Designing a minibinder for a phosphopantetheine-binding protein

The target was a phosphopantetheine-binding protein from Gammaproteobacteria.

Target sequence: MLDENIKEKISDELLEIAEKVLFHNKQSIDIDTELFGGGSGLGSLKLIELVFAVEKKYQIEFDPKYMQGEYFSSVATLTETVLSILESKQ

Starting binder sequence: SPSPEEIARRREEREVEYEEQEAEDLEYVKKSSKEEQERMLAYARAIGGEMGEMLERFAKRLIEKANAQQ

Predicted complex (target, then binder):
Amino acid sequence: MLDENIKEKISDELLEIAEKVLFHNKQSIDIDTELFGGGSGLGSLKLIELVFAVEKKYQIEFDPKYMQGEYFSSVATLTETVLSILESKQ
Amino acid sequence: SPSPEEIARRREEREVEYEEQEAEDLEYVKKSSKEEQERMLAYARAIGGEMGEMLERFAKRLIEKANAQQ
Repeated sequence: MLDENIKEKISDELLEIAEKVLFHNKQSIDIDTELFGGGSGLGSLKLIELVFAVEKKYQIEFDPKYMQGEYFSSVATLTETVLSILESKQ
Repeated sequence: SPSPEEIARRREEREVEYEEQEAEDLEYVKKSSKEEQERMLAYARAIGGEMGEMLERFAKRLIEKANAQQ
């Protein structure tokens, strides 16, 4: 079960985490900003660092195979992924 | 089509970006506990495929470099 207030809260929290981990709080992003665009995330630990920060925040575990898809391409898709995991634990 | 000078400039910019990114990853590894480093490796192995193998090799290299700089 999801509602709009919970989704918006998670989205805002994920924006803060992504800005810190991937952009060093040096620029603001929006929910559609491509997090690993231009290949900047390939050959980098930033993907794993982001995953671990999110797992710690929400006390969830990501299936490592999610890293092979589009689940972490933007804050918007990451929000849906986190919500899906939280919903499955109900 | 881009000139040879523009091609060379774009290559240099990408090289700087890669170097900065590796330096950031090294700092992350230096701040990580041994348990967190072991989790990084286990997670990369579990991702699998070419991506998982690349991440595991990269993480191992950075962990070794971080330990050598203590």

All structures and binding effects here were computed, so experiments might show something different.

Design 1. Two mutations were tried in the starting binder, R to L at position 39 and L to E at position 55, and predicted binding dropped sharply. On helix 2, binder R39 had lain against target F52 and formed a salt bridge with target E55. On helix 3, binder L55 had grazed target S44, L45 and I48. No reliable pose emerged, so the lost salt bridge and a new charge near hydrophobic residues were only possible explanations. The starting binder remained the current lead.

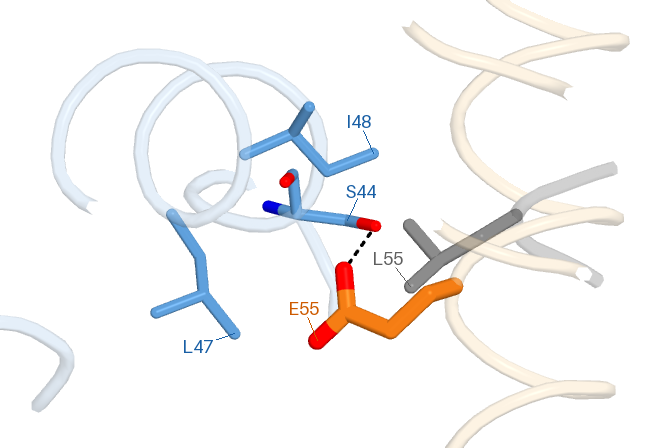
L to E at binder position 55 near target S44, L47 and I48, with the old side chain gray, the new one orange and target residues blue. The close-ups each come from a single predicted structure, whose polar contacts are dashed; the description keeps to bonds found in a majority of the models.

Design 2. With R to Y at position 14, the modelled interface was about as good as that of the current lead. Neither side chain made lasting contact with the target from this spot on helix 1, which probably explained the indifference. The mutation was not kept.

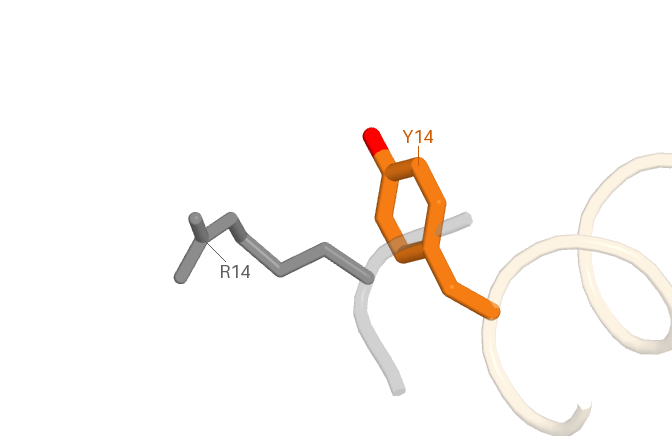
R to Y at binder position 14, with no target residue close enough to draw.

Design 3. Once Q to M at position 21 and M to A at position 51 were made, the predicted interaction was strengthened. Binder M21, on helix 1, rested on target S44 as the glutamine had. On helix 3, the smaller A51 gave up target M67 and only brushed target L42. Meanwhile, binder M40 gained packing against target I48 and F52. That hydrophobic contact may have outweighed losses at target H24 and Q68, though neither mutation could be credited alone. This design became the current lead.

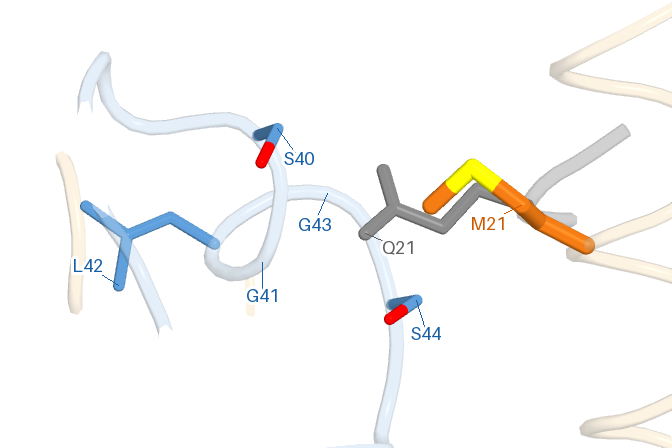
Q to M at binder position 21, beside target L42, G43 and S44.

Design 4. Introducing R to F at position 39 brought a decline in predicted binding. The arginine had touched target F52 and E61 and paired with the charge of target E55. The phenylalanine packed against target I48, V51, F52 and E55 but could form no salt bridge, and the bridge from binder E24 to target K46 also disappeared. Added hydrophobic contact apparently did not repay those losses, even with a new bridge from binder E35 to target K56. The binder kept R39.

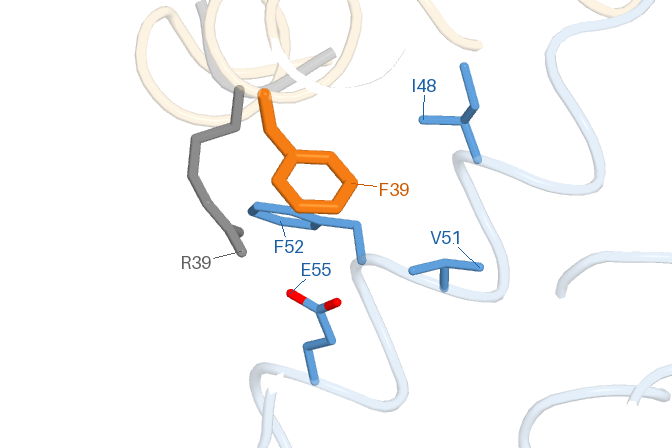
R to F at binder position 39 near target I48, V51, F52 and E55, with the old binder laid onto the new pose.

Design 5. When M to Q at position 40 was tried, computed binding fell steeply. Binder M40, on helix 2, had sat against the hydrophobic target residues I48 and F52. Glutamine is similar in length but ends in a polar amide, which is costly to bury without hydrogen-bond partners. That explanation remained an inference, since the variant could not be placed with confidence. The methionine stayed.

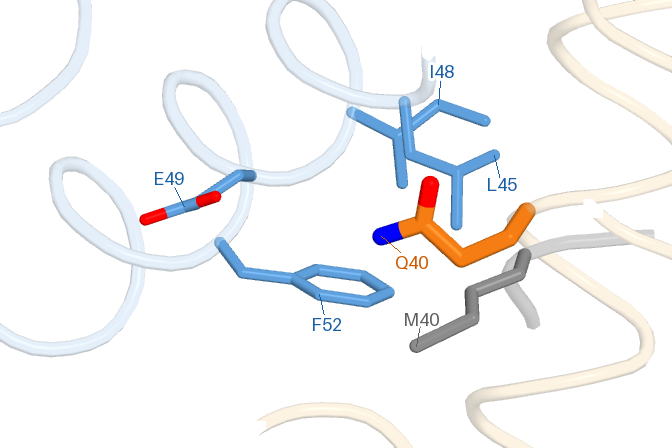
M to Q at binder position 40, laid onto the earlier pose near target L45, I48, E49 and F52.

Design 6. With M to L at position 40 and Y to R at position 43, the interface was predicted to be far worse than that of the current lead. Binder Y43, on helix 2, had nestled among target I48, V51, F52, P64 and M67, hydrogen-bonding to target E55 and the backbone of target F62. Both mutations therefore altered residues facing the same hydrophobic patch. Without a trustworthy pose or separate tests, their effects could not be untangled, and both were dropped.

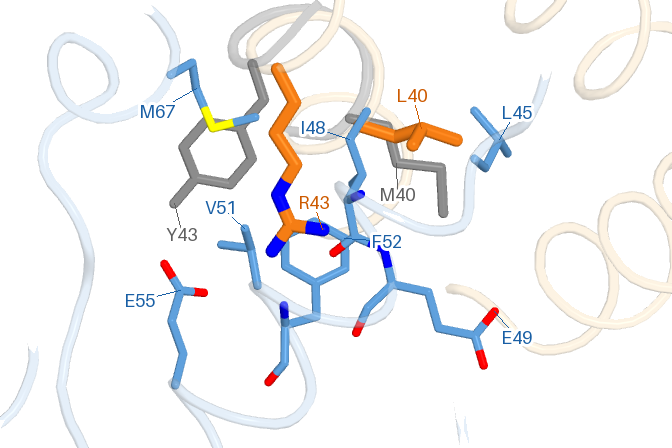
Y to R at binder position 43 and M to L at position 40, laid onto the earlier pose near target I48, V51, F52, E55 and M67.

Design 7. Once Y to K at position 43 and L to M at position 55 were made, the modelled interaction was badly undermined. Binder K43 retained much of the tyrosine's packing and its bond to the target F62 backbone, and formed a salt bridge with target E55, but missed target P64. Binder M55 settled against target S44, L45 and I48. These contacts hardly explained so large a fall; perhaps a flexible lysine filled the site less well than a rigid ring. Neither mutation was retained.

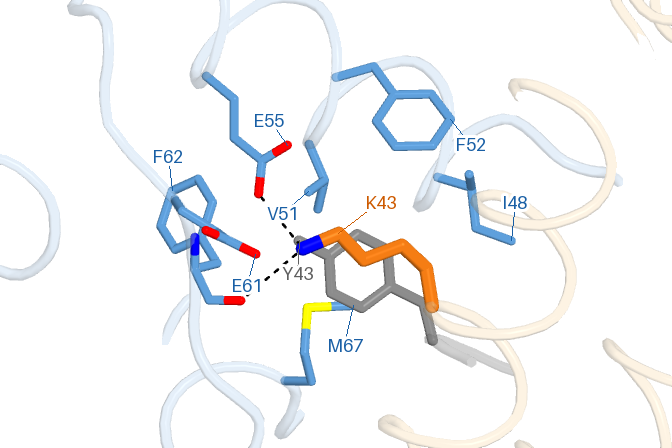
Y to K at binder position 43, among target I48, V51, F52, E55, F62 and M67.

Design 8. Introducing Y to V at position 43 and A to Y at position 51 gave a large decline in expected binding. The short binder V43 reached only target F52 and M67 and made neither of the tyrosine's hydrogen bonds. Binder Y51 found target L42 and L47. The emptier site around binder position 43 was a plausible cause, although the added bulk at position 51 could have contributed. The current lead stood.

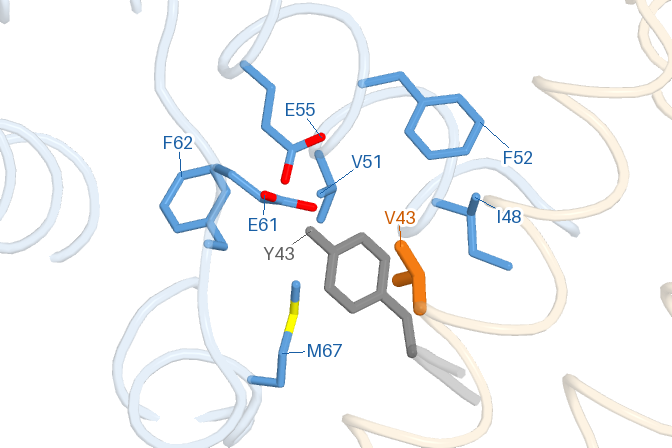
Y to V at binder position 43, with target I48, V51, F52, E55, F62 and M67.

Design 9. The next mutations were A to G at position 46 and F to W at position 58, and predicted binding rose. Binder A46, on helix 2, had contacted target P64, M67 and Q68, whereas the glycine only skimmed target P64 and K65. Binder W58, on helix 3, kept target L45 but lost S44. Elsewhere, binder E24, Y28 and Y43 gained packing on target K46, L45 and F62, respectively. The mutated residues' own contacts did not explain the improvement, which may have come from subtle resettling. Both mutations entered the current lead.

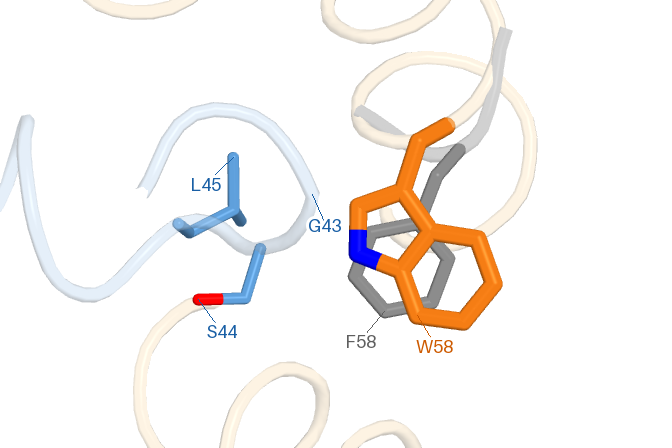
F to W at binder position 58, beside target G43, S44 and L45.

Design 10. With D to Y at position 25 and G to F at position 49, the computed interface was much poorer than that of the current lead. Binder D25, on helix 1, had touched target S44 and L45 and hydrogen-bonded to the latter's backbone. The tyrosine kept only the packing on target L45, binder F49 found no steady partner from its loop, and the pose shifted. Losing either the hydrogen bond or the loop glycine's flexibility could have been responsible. Both mutations were discarded.

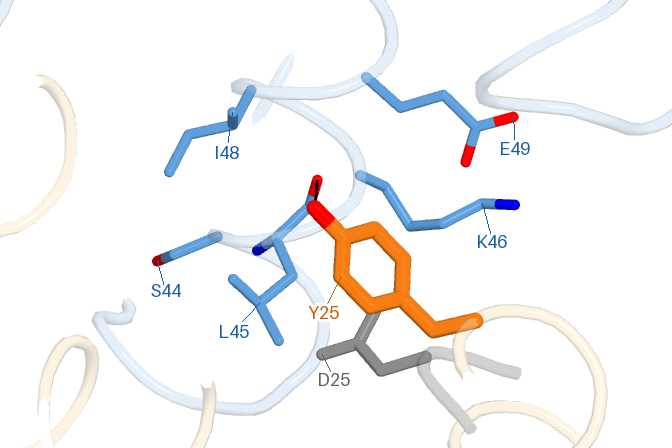
D to Y at binder position 25, near target S44, L45, K46, I48 and E49.

Design 11. R to Y at position 14 was tried on the updated lead, and predicted binding held steady. Again, neither residue engaged the target. Binder Y43 traded packing on target I48 and F62 for a hydrogen bond to target E55, with no evident link to the mutation. The binder kept R14.

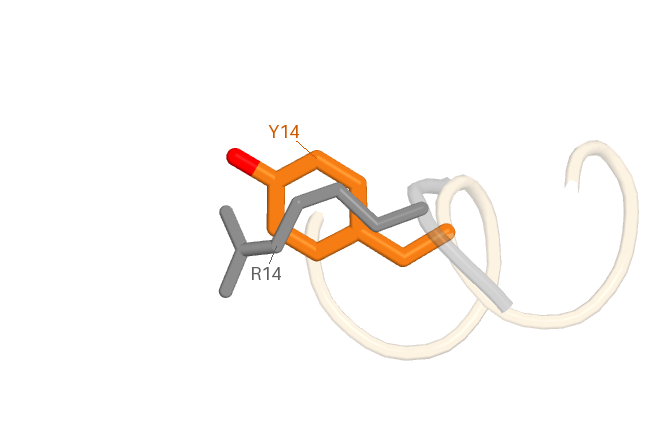
R to Y at binder position 14, with no target residue within drawing range.

Design 12. Once Y to F at position 28 was made, the modelled interaction grew stronger. On helix 1, binder Y28 had lain against target L45 and E49, and the phenylalanine reached target I48 and F52 as well. Removing the hydroxyl probably let the ring sit more comfortably on this hydrophobic surface. Binder E36 also gained contact with target F52, and binder R39 a salt bridge with target E61, while binder I47 lost its hold on target P64 and Q68. This single mutation was carried into the current lead.

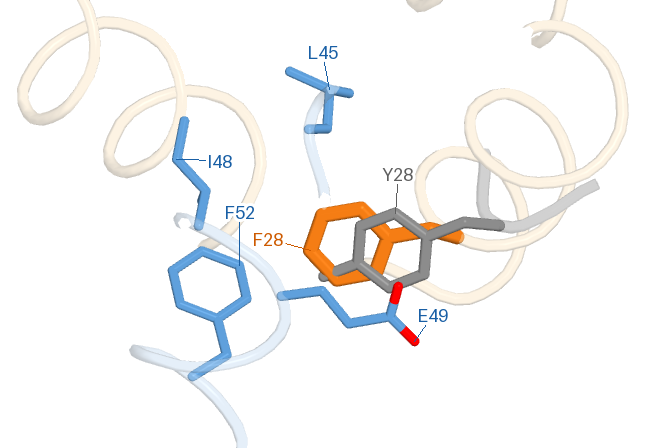
Y to F at binder position 28, with target L45, I48, E49 and F52.

Design 13. Introducing M to Q at position 21 and K to P at position 34 produced no real shift in predicted binding. The restored binder Q21 still leaned on target S44, with a hydrogen bond to the target G43 backbone replacing packing there. Binder position 34, on helix 2, made no stable contact either way. Methionine thus seemed dispensable at position 21, but the current lead was unchanged.

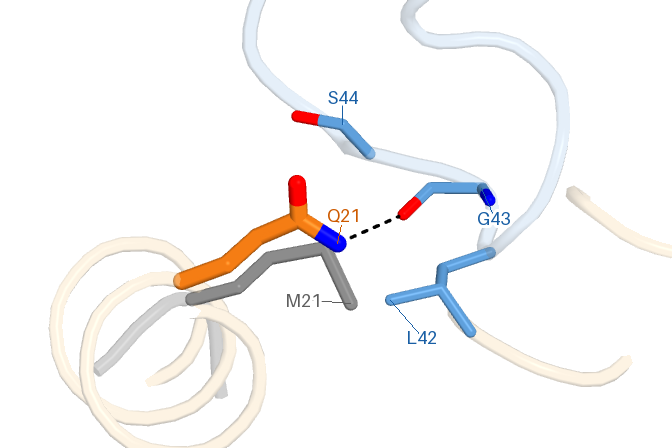
M to Q at binder position 21, beside target L42, G43 and S44.

Design 14. R to Y at position 14 was tried again, now alongside binder F28, and computed binding stayed about level. Both side chains still lacked a steady target partner, so the ring presumably had nothing to add. It was not adopted.

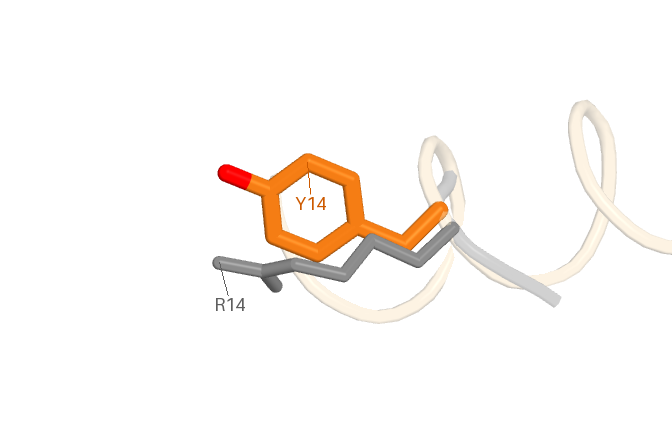
R to Y at binder position 14, with no target residue near enough to show.

Design 15. With M to Y at position 21 and D to Q at position 25, the predicted interface fell far below that of the current lead. Binder Y21 only grazed target S44 and L45, where the methionine had packed against target G43 and S44. Binder Q25 touched target L45 but lost the backbone hydrogen bond. As in design 10, this suggested that the short aspartate suited the site, although it was never mutated alone. Neither mutation was kept.

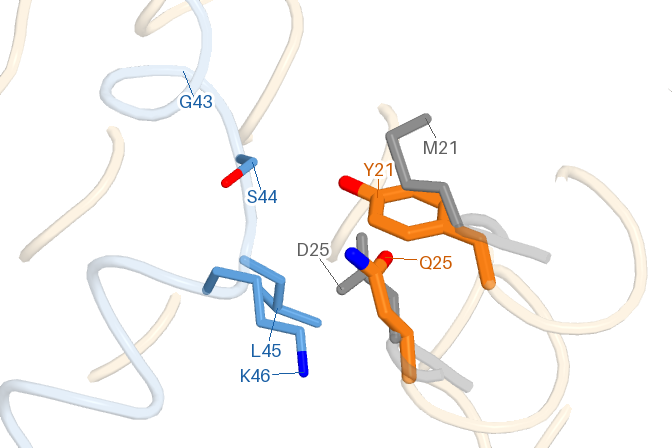
D to Q at binder position 25 and M to Y at position 21, near target G43, S44, L45 and K46.

Design 16. Once E to Y at position 36 and Y to K at position 43 were made, the expected interaction was severely weakened. Binder Y36, on helix 2, touched target F52 as the glutamate had. Binder K43 paired with target E55 and kept the bond to the target F62 backbone, but its packing shrank to target F52 and M67. The salt bridge from binder E24 to target K46 also went. Polar bonds again seemed unable to replace the ring at position 43, and both mutations were left behind.

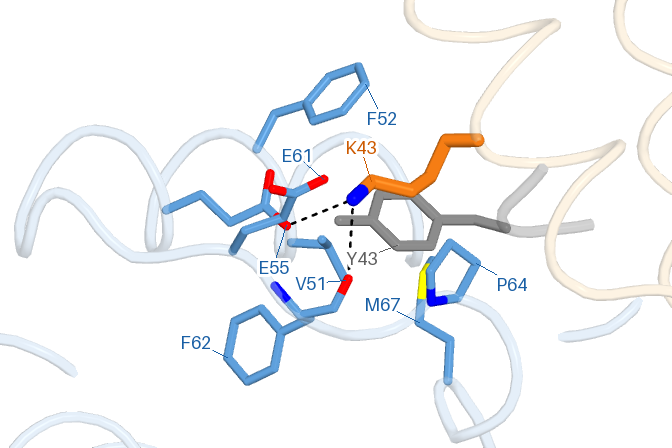
Y to K at binder position 43, among target V51, F52, E55, F62, P64 and M67.

The best overall was design 12, which carried the new binder residues M21, F28, G46, A51 and W58. It was predicted to bind far better than the starting binder, with a confidently modelled interface.

Final binder sequence: SPSPEEIARRREEREVEYEEMEAEDLEFVKKSSKEEQERMLAYARGIGGEAGEMLERWAKRLIEKANAQQ

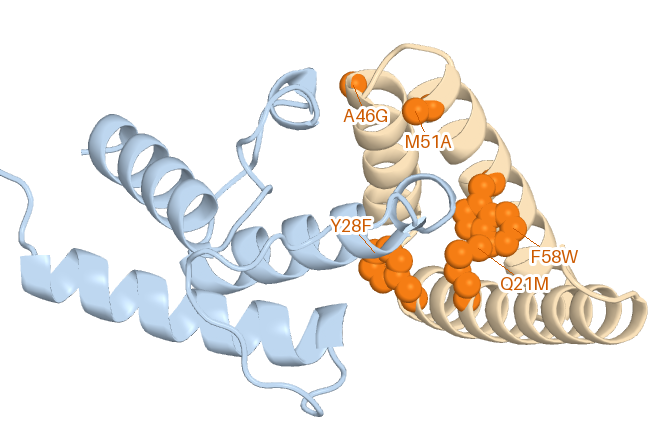
The whole final complex, with the target pale blue, the binder pale orange and side chains that differ from the start as orange spheres.

The predictions favored a binder that covered the target's hydrophobic L45, I48, V51, F52 and M67. On the binder, that meant phenylalanine over tyrosine at position 28, methionine over glutamine at 40, and a tyrosine at 43 supplying both a ring and hydrogen bonds. Around this core, they favored binder R39 paired with target E55 and E61, and binder D25 bonded to the target L45 backbone. Binder E24 paired with target K46 but was never mutated. Binder M21 with A51, and G46 with W58, helped as pairs, so their individual worth stayed uncertain, while tyrosine at position 14 offered nothing.

The predictions disfavored a polar amide at binder position 40 and hydrophobic replacements for binder R39. Every design that replaced binder Y43 or D25 also fared far worse, though each carried a second mutation. What this target appeared to reward was close hydrophobic packing with the surrounding hydrogen bonds and salt bridges left intact.